# Reading a nanobody interface on an Actinoplanes immunity protein

The target is Immunity protein 50 of a polymorphic toxin system from Actinoplanes, and the sequence shown may be one domain of it. Immunity proteins protect the cell that makes them from a matching toxin.

Target: MTGWTQALGNPEGILAVYGGEPPELAAVHVHEVTLHRDGPSLTVTVDLPVFPARPPAKWVRERYDVVQIQLRFFGLTDVELRGFGTDPMADIVLSPGDPVRVEIVSPVLTLTASAGFVDVAGISAYQAAGSR

The binder is a nanobody of 121 residues, numbered sequentially along the chain.

Starting design: QVQLVESGGGLVQAGGSLRLSCAASGFTAPISTAYWYRQAPGKEREWVAAINLPSGIARYADSVKGRFTISRDNAKNTVYLQMNSLKPEDTAVYYCNVQTIDGSPTYPDYWGQGTQVTVSA

A model of the two together, with the target as the first chain:
Amino acid sequence: MTGWTQALGNPEGILAVYGGEPPELAAVHVHEVTLHRDGPSLTVTVDLPVFPARPPAKWVRERYDVVQIQLRFFGLTDVELRGFGTDPMADIVLSPGDPVRVEIVSPVLTLTASAGFVDVAGISAYQAAGSR
Amino acid sequence: QVQLVESGGGLVQAGGSLRLSCAASGFTAPISTAYWYRQAPGKEREWVAAINLPSGIARYADSVKGRFTISRDNAKNTVYLQMNSLKPEDTAVYYCNVQTIDGSPTYPDYWGQGTQVTVSA
């Protein structure tokens, strides 16, 4: 029941993983911000704050406990990025529209951008360090 | 195993129309989004249009809005780009690409050969 999936061009995958209830993009760990001249495009790699209640069987077998996604923005304009660090924890707002807007805000990182389109380019999982 | 085949390009005069096709096959998961890109000689590849295949909702780059229409035929697993009111600056090789919904791989690595569109003045 999160508003951010309403901005996606391809919400079906993330909704399926979470049974229709993906977490809010609040206090998420931002791993990568990548600008590509092809597109032009922006990819933001983040860990979601909540693991799904009914994860895929492979994720249970592998003892994964963190879900990671890539948000990919196409037709990118108006990019501003200030700061970064080894573990930025941010709130992310996706605003649907034409253009789509993204705002990533934390004490050490601020990113804003406009794009023609945003999708989830990948959904993966891993086992966090120190988790057993 | 995964194949993307673009077709429908050609030479056309300014103001003319062309319809491009992208046939997709060999995917093991449902396709969620299809894209058209183009690359003019000496320039970077730029995004042109995208369509969500289940819903049919489409988005366009500003440079083509009102002139190009992306559409799908899910029964044929084919995506189209109808290009009207063509201009010389639309001259490029046009590529399609797709993304599946299953969360793997992290983004599309497959490109077809593209189809050349040449618009003469």

The site combines a greasy strand surface, centered on target Phe74 and Phe117, with charged and polar surroundings: Arg72 and Asp119 beside it, Gly9 and Glu12 along one edge, Arg37 and Asp38 along another, and Asp98 in a loop. In the starting model, binder Tyr35 sits against Phe74 and Phe117 and hydrogen-bonds to Arg72 and Asp119. Framework Trp47 covers Phe74 and Phe117 as well, and framework Glu44 forms a salt bridge with Arg37.

All structures and binding effects here are computed by a model, not measured. Each candidate is compared with the working design, which is at first the starting design and changes only when a candidate is predicted to do better.

## The CDR3 loop beside Gly122 and Ile123

Q: Binder Gly103, in CDR3, lies at the margin of target Gly122 and Ile123. What does the replacement G103D do?

A: Computed binding stays about level, so the working design is unchanged. Gly103 makes only marginal contact, while Asp103 rests against target Lys58 in a shifted pose. Binder Ile101 also gains contact with Ile123. The likely reading is that little was at stake at this position, so little is gained or lost.

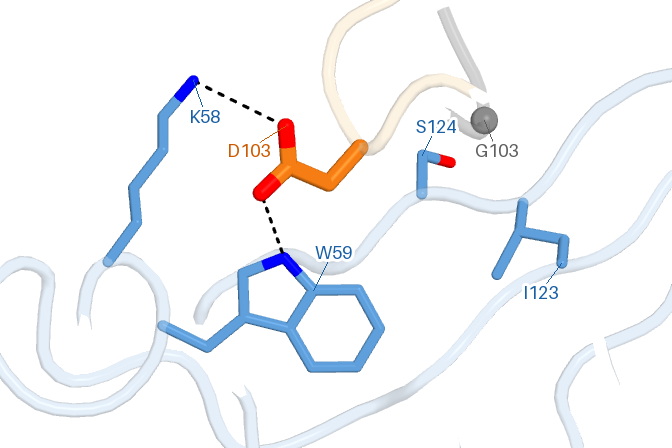
Close-up of G103D, the old binder laid onto the new pose, with target Lys58, Trp59, Ile123 and Ser124; the old side chain is gray, the new one orange and the target's residues blue. The close-ups each come from a single predicted structure, whose polar contacts are dashed; some don't hold up in repeat predictions, and the text doesn't count them.

## Phe117 and the Gly9 loop, under CDR1 and CDR2

Q: Binder Thr33, in CDR1, packs against target Phe117. What happens with T33E?

A: Computed binding goes down, and the replacement is dropped. Thr33 is small and sits against an aromatic ring. Glu33 brings a negative charge, which probably suits neither that ring nor nearby Asp119. The model places the new side chain without confidence, so its contacts remain unknown.

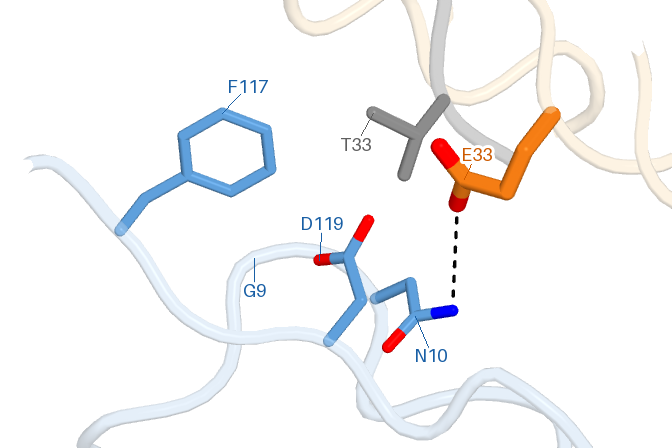
Close-up of T33E, with target Gly9, Asn10, Phe117 and Asp119.

Q: Binder Arg59, in CDR2, also reaches Phe117, and its side chain hydrogen-bonds to the backbone of target Gly97. What does R59E do?

A: Down goes computed binding, and Arg59 stays. The replacement reverses the charge close to target Asp98, so repulsion is a plausible cause. No reliable placement of Glu59 is available to test that idea.

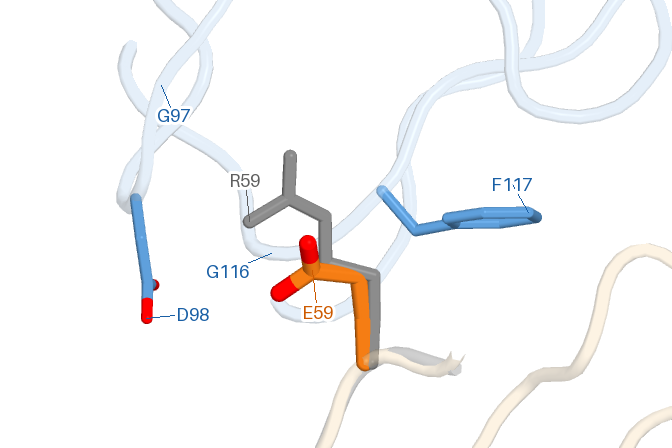
Close-up of R59E, the candidate laid onto the earlier design's pose, with target Gly97, Asp98, Gly116 and Phe117.

Q: Binder Asn52, in CDR2, uses its side chain to hydrogen-bond to the backbone of target Gly9 and to Glu12. What if it is shortened while Thr33 also changes, in T33N/N52S?

A: The pair is predicted to be worse, with computed binding going down, and neither replacement is kept. Ser52 is shorter than Asn52 and may not span to both partners. Asn33, for its part, puts a more polar group where Thr33 met Phe117. The model is unsure of both new side chains, and the pair doesn't show which change matters more.

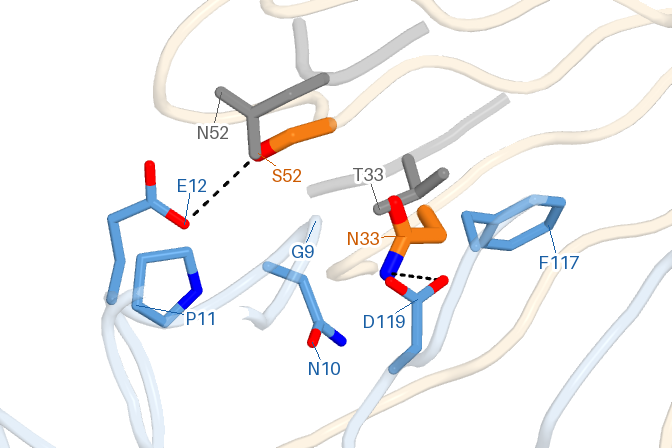
Close-up of T33N and N52S, with target Gly9, Asn10, Pro11, Glu12, Phe117 and Asp119.

Q: What if position 52 becomes long and positive, alongside a change at Thr106, a CDR3 residue with no steady target contact, in N52R/T106M?

A: Computed binding goes down again, and the working design stands. A positive charge near Glu12 might look attractive, but Arg52 is much bulkier than Asn52 and may disturb the close fit at Gly9. That remains a guess: neither new side chain is confidently placed, and the effects of the two are not separated.

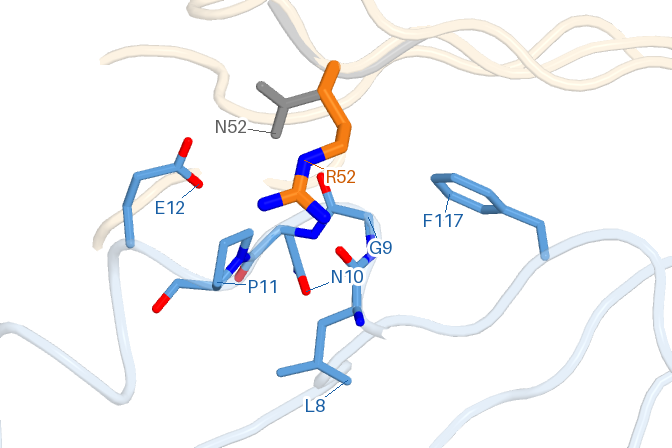
Close-up of N52R, the candidate laid onto the earlier design's pose, with target Leu8, Gly9, Asn10, Pro11, Glu12 and Phe117.

Q: Could a large aromatic residue at position 33 make more of Phe117? The candidate is T33W/Y107M, which also alters Tyr107, a CDR3 residue at the margin of target Arg72 and Ala121.

A: This one loses computed binding too, and is set aside. Trp33 is far larger than Thr33, so crowding against Phe117 is a reasonable suspicion. The model offers no trustworthy position for Trp33 or Met107, and either could be responsible.

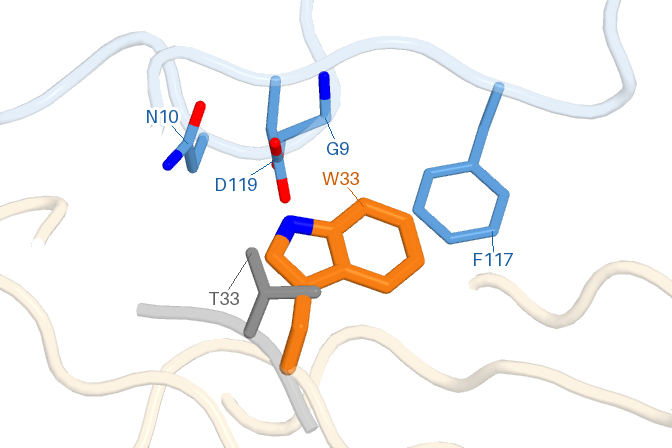
Close-up of T33W, with target Gly9, Asn10, Phe117 and Asp119.

## Tyr35 and the strand surface

Q: Binder Tyr35, in CDR1, packs on target Phe74, Phe117 and Asp119 and hydrogen-bonds to Arg72 and Asp119. Binder Pro54, in CDR2, packs on Glu12. What does Y35S/P54L do?

A: Computed binding goes down, and both original residues stay. Ser35 has no aromatic ring to lay against the two phenylalanines, which probably costs contact. Leu54 may contribute as well, but the model is not confident about either side chain.

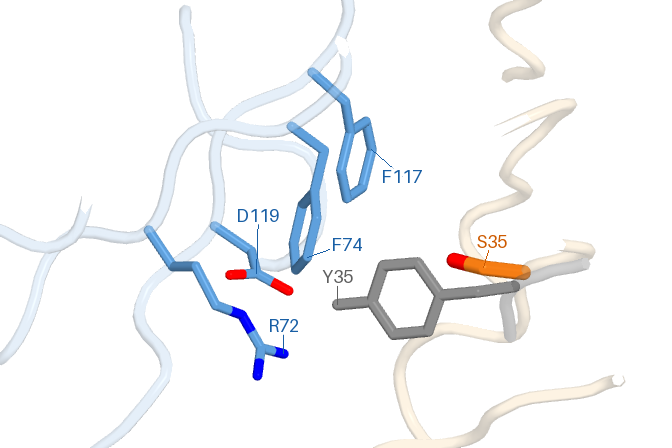
Close-up of Y35S, with target Arg72, Phe74, Phe117 and Asp119.

## The helix groove and Arg72, under CDR3

Q: Binder Pro105 only brushes target Ala121 and Gly122, and binder Asp109 has no steady target contact. Both are in CDR3. What does P105F/D109E do?

A: Computed binding goes up by a large margin, and both replacements join the working design. Phe105 now packs against target Gly13, Ala16, Val17, Pro56 and Ile123, a mostly greasy pocket that suits a large aromatic side chain. Glu109, one carbon longer than Asp, forms a salt bridge with Arg72, although it also lies near the like charge of Asp119. Elsewhere, binder Ser32 gains a hydrogen bond to Glu12, and Gln99 gains hydrogen bonds to Asn10 and to the backbone of Val120. The two replacements arrive together, so their shares can't be told apart.

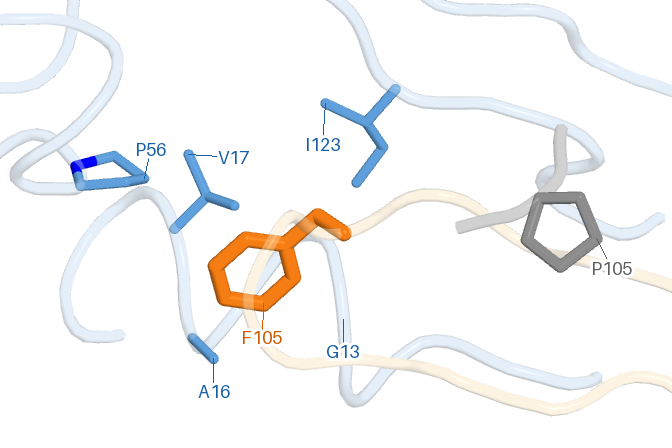
Close-up of P105F, the old binder laid onto the new pose, with target Gly13, Ala16, Val17, Pro56 and Ile123.

Q: With those changes in place, what does Y35F/R59H do? The first removes only a hydroxyl; the second swaps a long, charged side chain for a shorter ring.

A: Computed binding goes down sharply, and neither is kept. Phe35 can't make Tyr35's hydrogen bond to Asp119, and it retains contact with Phe74 but not Phe117. His59 still packs on Phe117 and adds Gly75 and Gly116. The whole pose shifts, with Ser32 losing Glu12 and Glu44 no longer packing on Arg37. The missing hydroxyl is a likely contributor, but the pair leaves the blame shared.

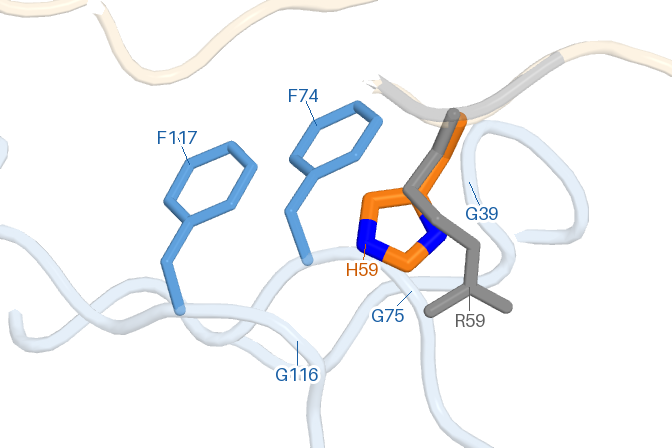
Close-up of R59H, the old binder laid onto the new pose, with target Gly39, Phe74, Gly75, Gly116 and Phe117.

Q: In the working design, binder Tyr107 packs on target Val120, Ala121, Gly122 and Ile123. What does Y107N, on its own, do?

A: Computed binding drops steeply, and Tyr107 remains. Asn107 has no steady target contact. Neighboring Thr106 gains packing on Ala121 and a hydrogen bond to its backbone, but the pose shifts and Phe105 loses Gly13. A small polar side chain probably can't replace the broad surface of tyrosine here.

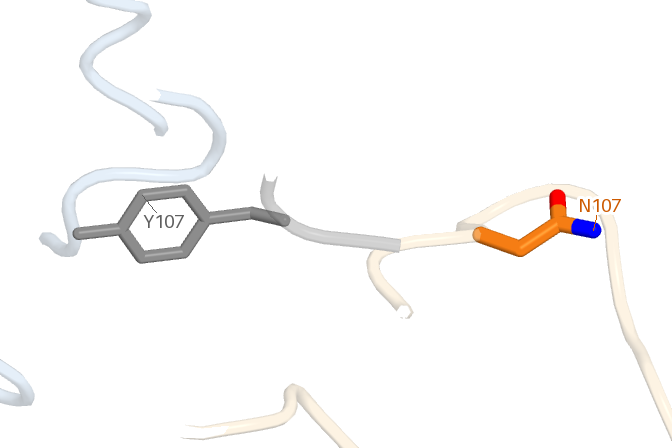
Close-up of Y107N, the old binder laid onto the new pose, with no target residue close enough to be drawn.

## The Glu12 edge

Q: Binder Ile101, in CDR3, just grazes target Gly13. What does I101L do, given that both side chains are greasy and equal in size?

A: Computed binding goes up, and Leu101 is carried forward. It packs on both Glu12 and Gly13, where Ile101 made only slight contact. The different branching of leucine probably lets it reach this edge better. Framework Arg45 also gains contact with target Asp38.

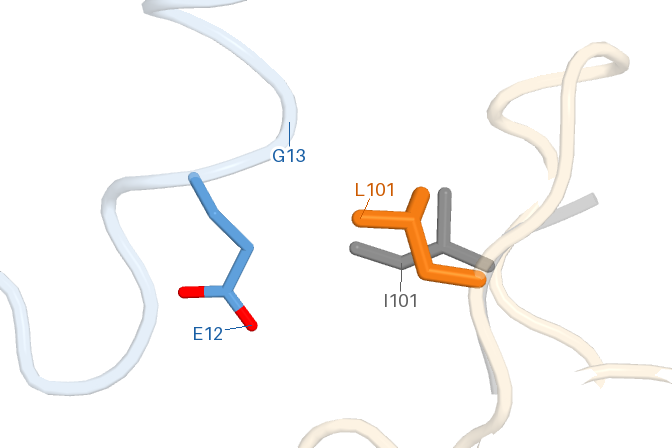
Close-up of I101L, with target Glu12 and Gly13.

Q: Binder Ser32, in CDR1, hydrogen-bonds to Glu12, while binder Ile57, in CDR2, has no steady target contact. What does S32L/I57F do?

A: Another rise in computed binding follows, and both replacements enter the working design. Leu32 gives up the hydrogen bond but packs on Asn10 and Glu12. Phe57 lies against Gly9 and Phe117, and Arg59 gains contact with Asp98. Added greasy contact plausibly outweighs the lost hydrogen bond, though the gain belongs to the pair.

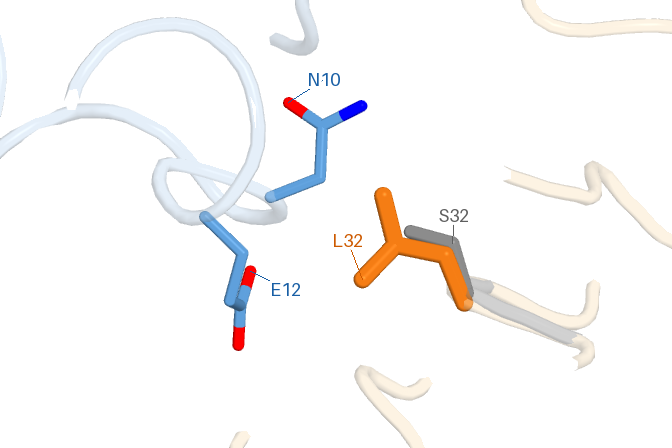
Close-up of S32L, with target Asn10 and Glu12.

## The strand surface and the helix groove together

Q: What does Y35R/F105I do, placing a charge at the strand surface and a smaller side chain in the groove?

A: Computed binding goes down, and the working design is unchanged. Arg35 makes a salt bridge with Asp119 and still packs on Phe74, but it sits near the like charge of Arg72 and loses Phe117. Ile105 keeps Val17 and Ile123 but loses Gly13, Ala16 and Pro56, as expected of a smaller side chain. Either loss could matter.

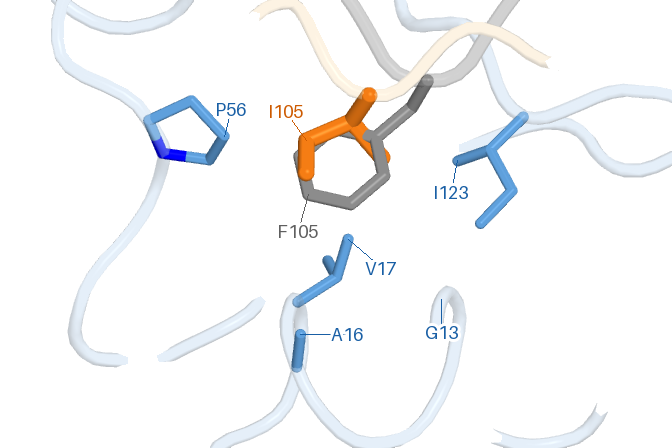
Close-up of F105I, with target Gly13, Ala16, Val17, Pro56 and Ile123.

Q: What if both Leu32 and Tyr107 become arginine, in L32R/Y107R?

A: Computed binding falls a long way, and both are rejected. Arg32 scarcely meets Glu12, despite the opposite charge, and no longer packs on Asn10. Arg107 loses all four of Tyr107's packing partners and comes near Arg72, where like charges probably repel. The pose shifts too, and the two effects can't be separated.

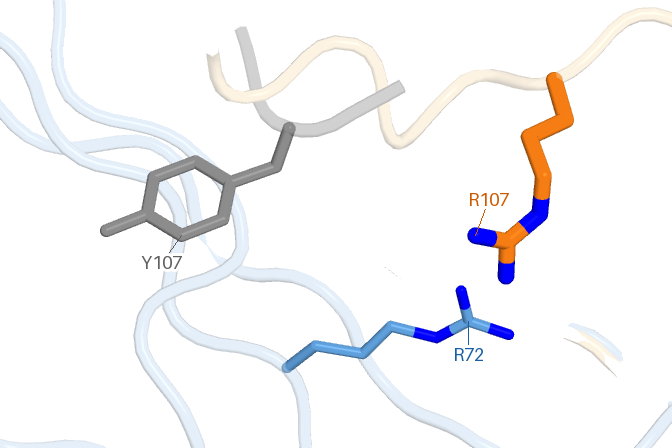
Close-up of Y107R, the old binder laid onto the new pose, with target Arg72.

Q: What does R59Q/Y107F do, when one replacement removes a charge and the other only a hydroxyl?

A: Computed binding again goes down by a large margin, and the working design holds. Gln59 lacks the positive charge that Arg59 holds near Asp98, a possible cause. Phe107 keeps the ring, so lost aromaticity is no explanation there. Neither side chain is placed confidently, and the contacts do not settle the matter.

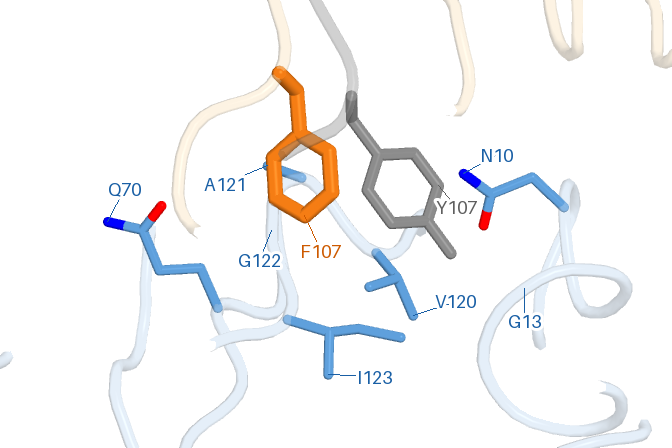
Close-up of Y107F, the candidate laid onto the earlier design's pose, with target Asn10, Gly13, Gln70, Val120, Ala121, Gly122 and Ile123.

## Position 32, against Asn10 and Glu12

Q: Would a larger aromatic residue serve better than Leu32? The candidate is L32Y, alone.

A: Computed binding goes down, so Leu32 stays. Tyr32 still packs on Glu12 but loses Asn10. Nearby, Leu101 loses Glu12, and Phe105 loses both Gly13 and its backbone-to-backbone hydrogen bond with Ile123. The bulkier ring probably disturbs its neighbors.

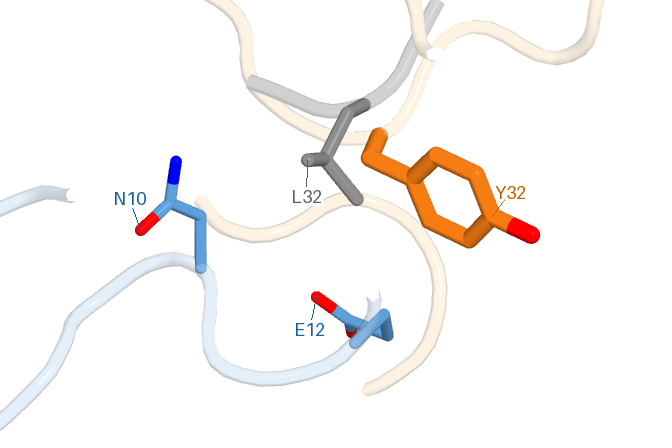
Close-up of L32Y, with target Asn10 and Glu12.

The best design overall is therefore the working design carrying S32L, I57F, I101L, P105F and D109E. Its computed binding is far above that of the start, and the model is confident in its interface.

Final design: QVQLVESGGGLVQAGGSLRLSCAASGFTAPILTAYWYRQAPGKEREWVAAINLPSGFARYADSVKGRFTISRDNAKNTVYLQMNSLKPEDTAVYYCNVQTLDGSFTYPEYWGQGTQVTVSA

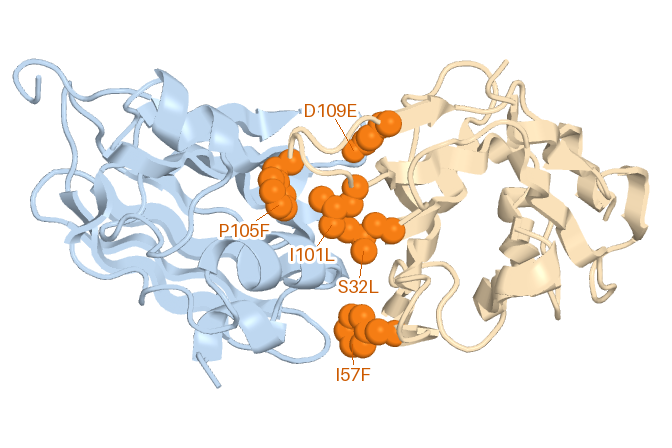
The whole final complex, target pale blue and binder pale orange, with the side chains that differ from the start as orange spheres.

## What this target wants from a binder

The predictions favor a broad greasy contact framed by well-placed polar groups. At the strand surface, they favor Tyr35, which combines a ring for Phe74 and Phe117 with hydrogen bonds to Arg72 and Asp119. Serine, phenylalanine and arginine there all accompany losses, though always beside a second replacement. Thr33 is best left small: glutamate alone lowers computed binding, and asparagine and tryptophan do so in pairs.

In CDR3, the groove lined by Gly13, Ala16, Val17, Pro56 and Ile123 appears to want a large aromatic residue such as Phe105, and Arg72 a negative partner such as Glu109. Their gain is shared. Tyr107 should stay: asparagine alone is costly, and methionine, arginine and phenylalanine fare poorly in combination.

Along the Glu12 edge, the predictions favor leucine at 101 over isoleucine, and leucine at 32 over tyrosine. Phe57 looks useful beside Gly9 and Phe117, but its gain is shared with Leu32. Asn52 seems suited to its hydrogen bonds with Gly9 and Glu12, since shorter and longer substitutes both come with losses, again in pairs. Arg59 should keep its positive charge near Asp98; glutamate there is unfavorable by itself.

What to avoid, then, is negative charge at 33 or 59, positive charge facing Arg72, and the loss of Tyr107's broad contact. Whether any of these designs truly binds is unknown.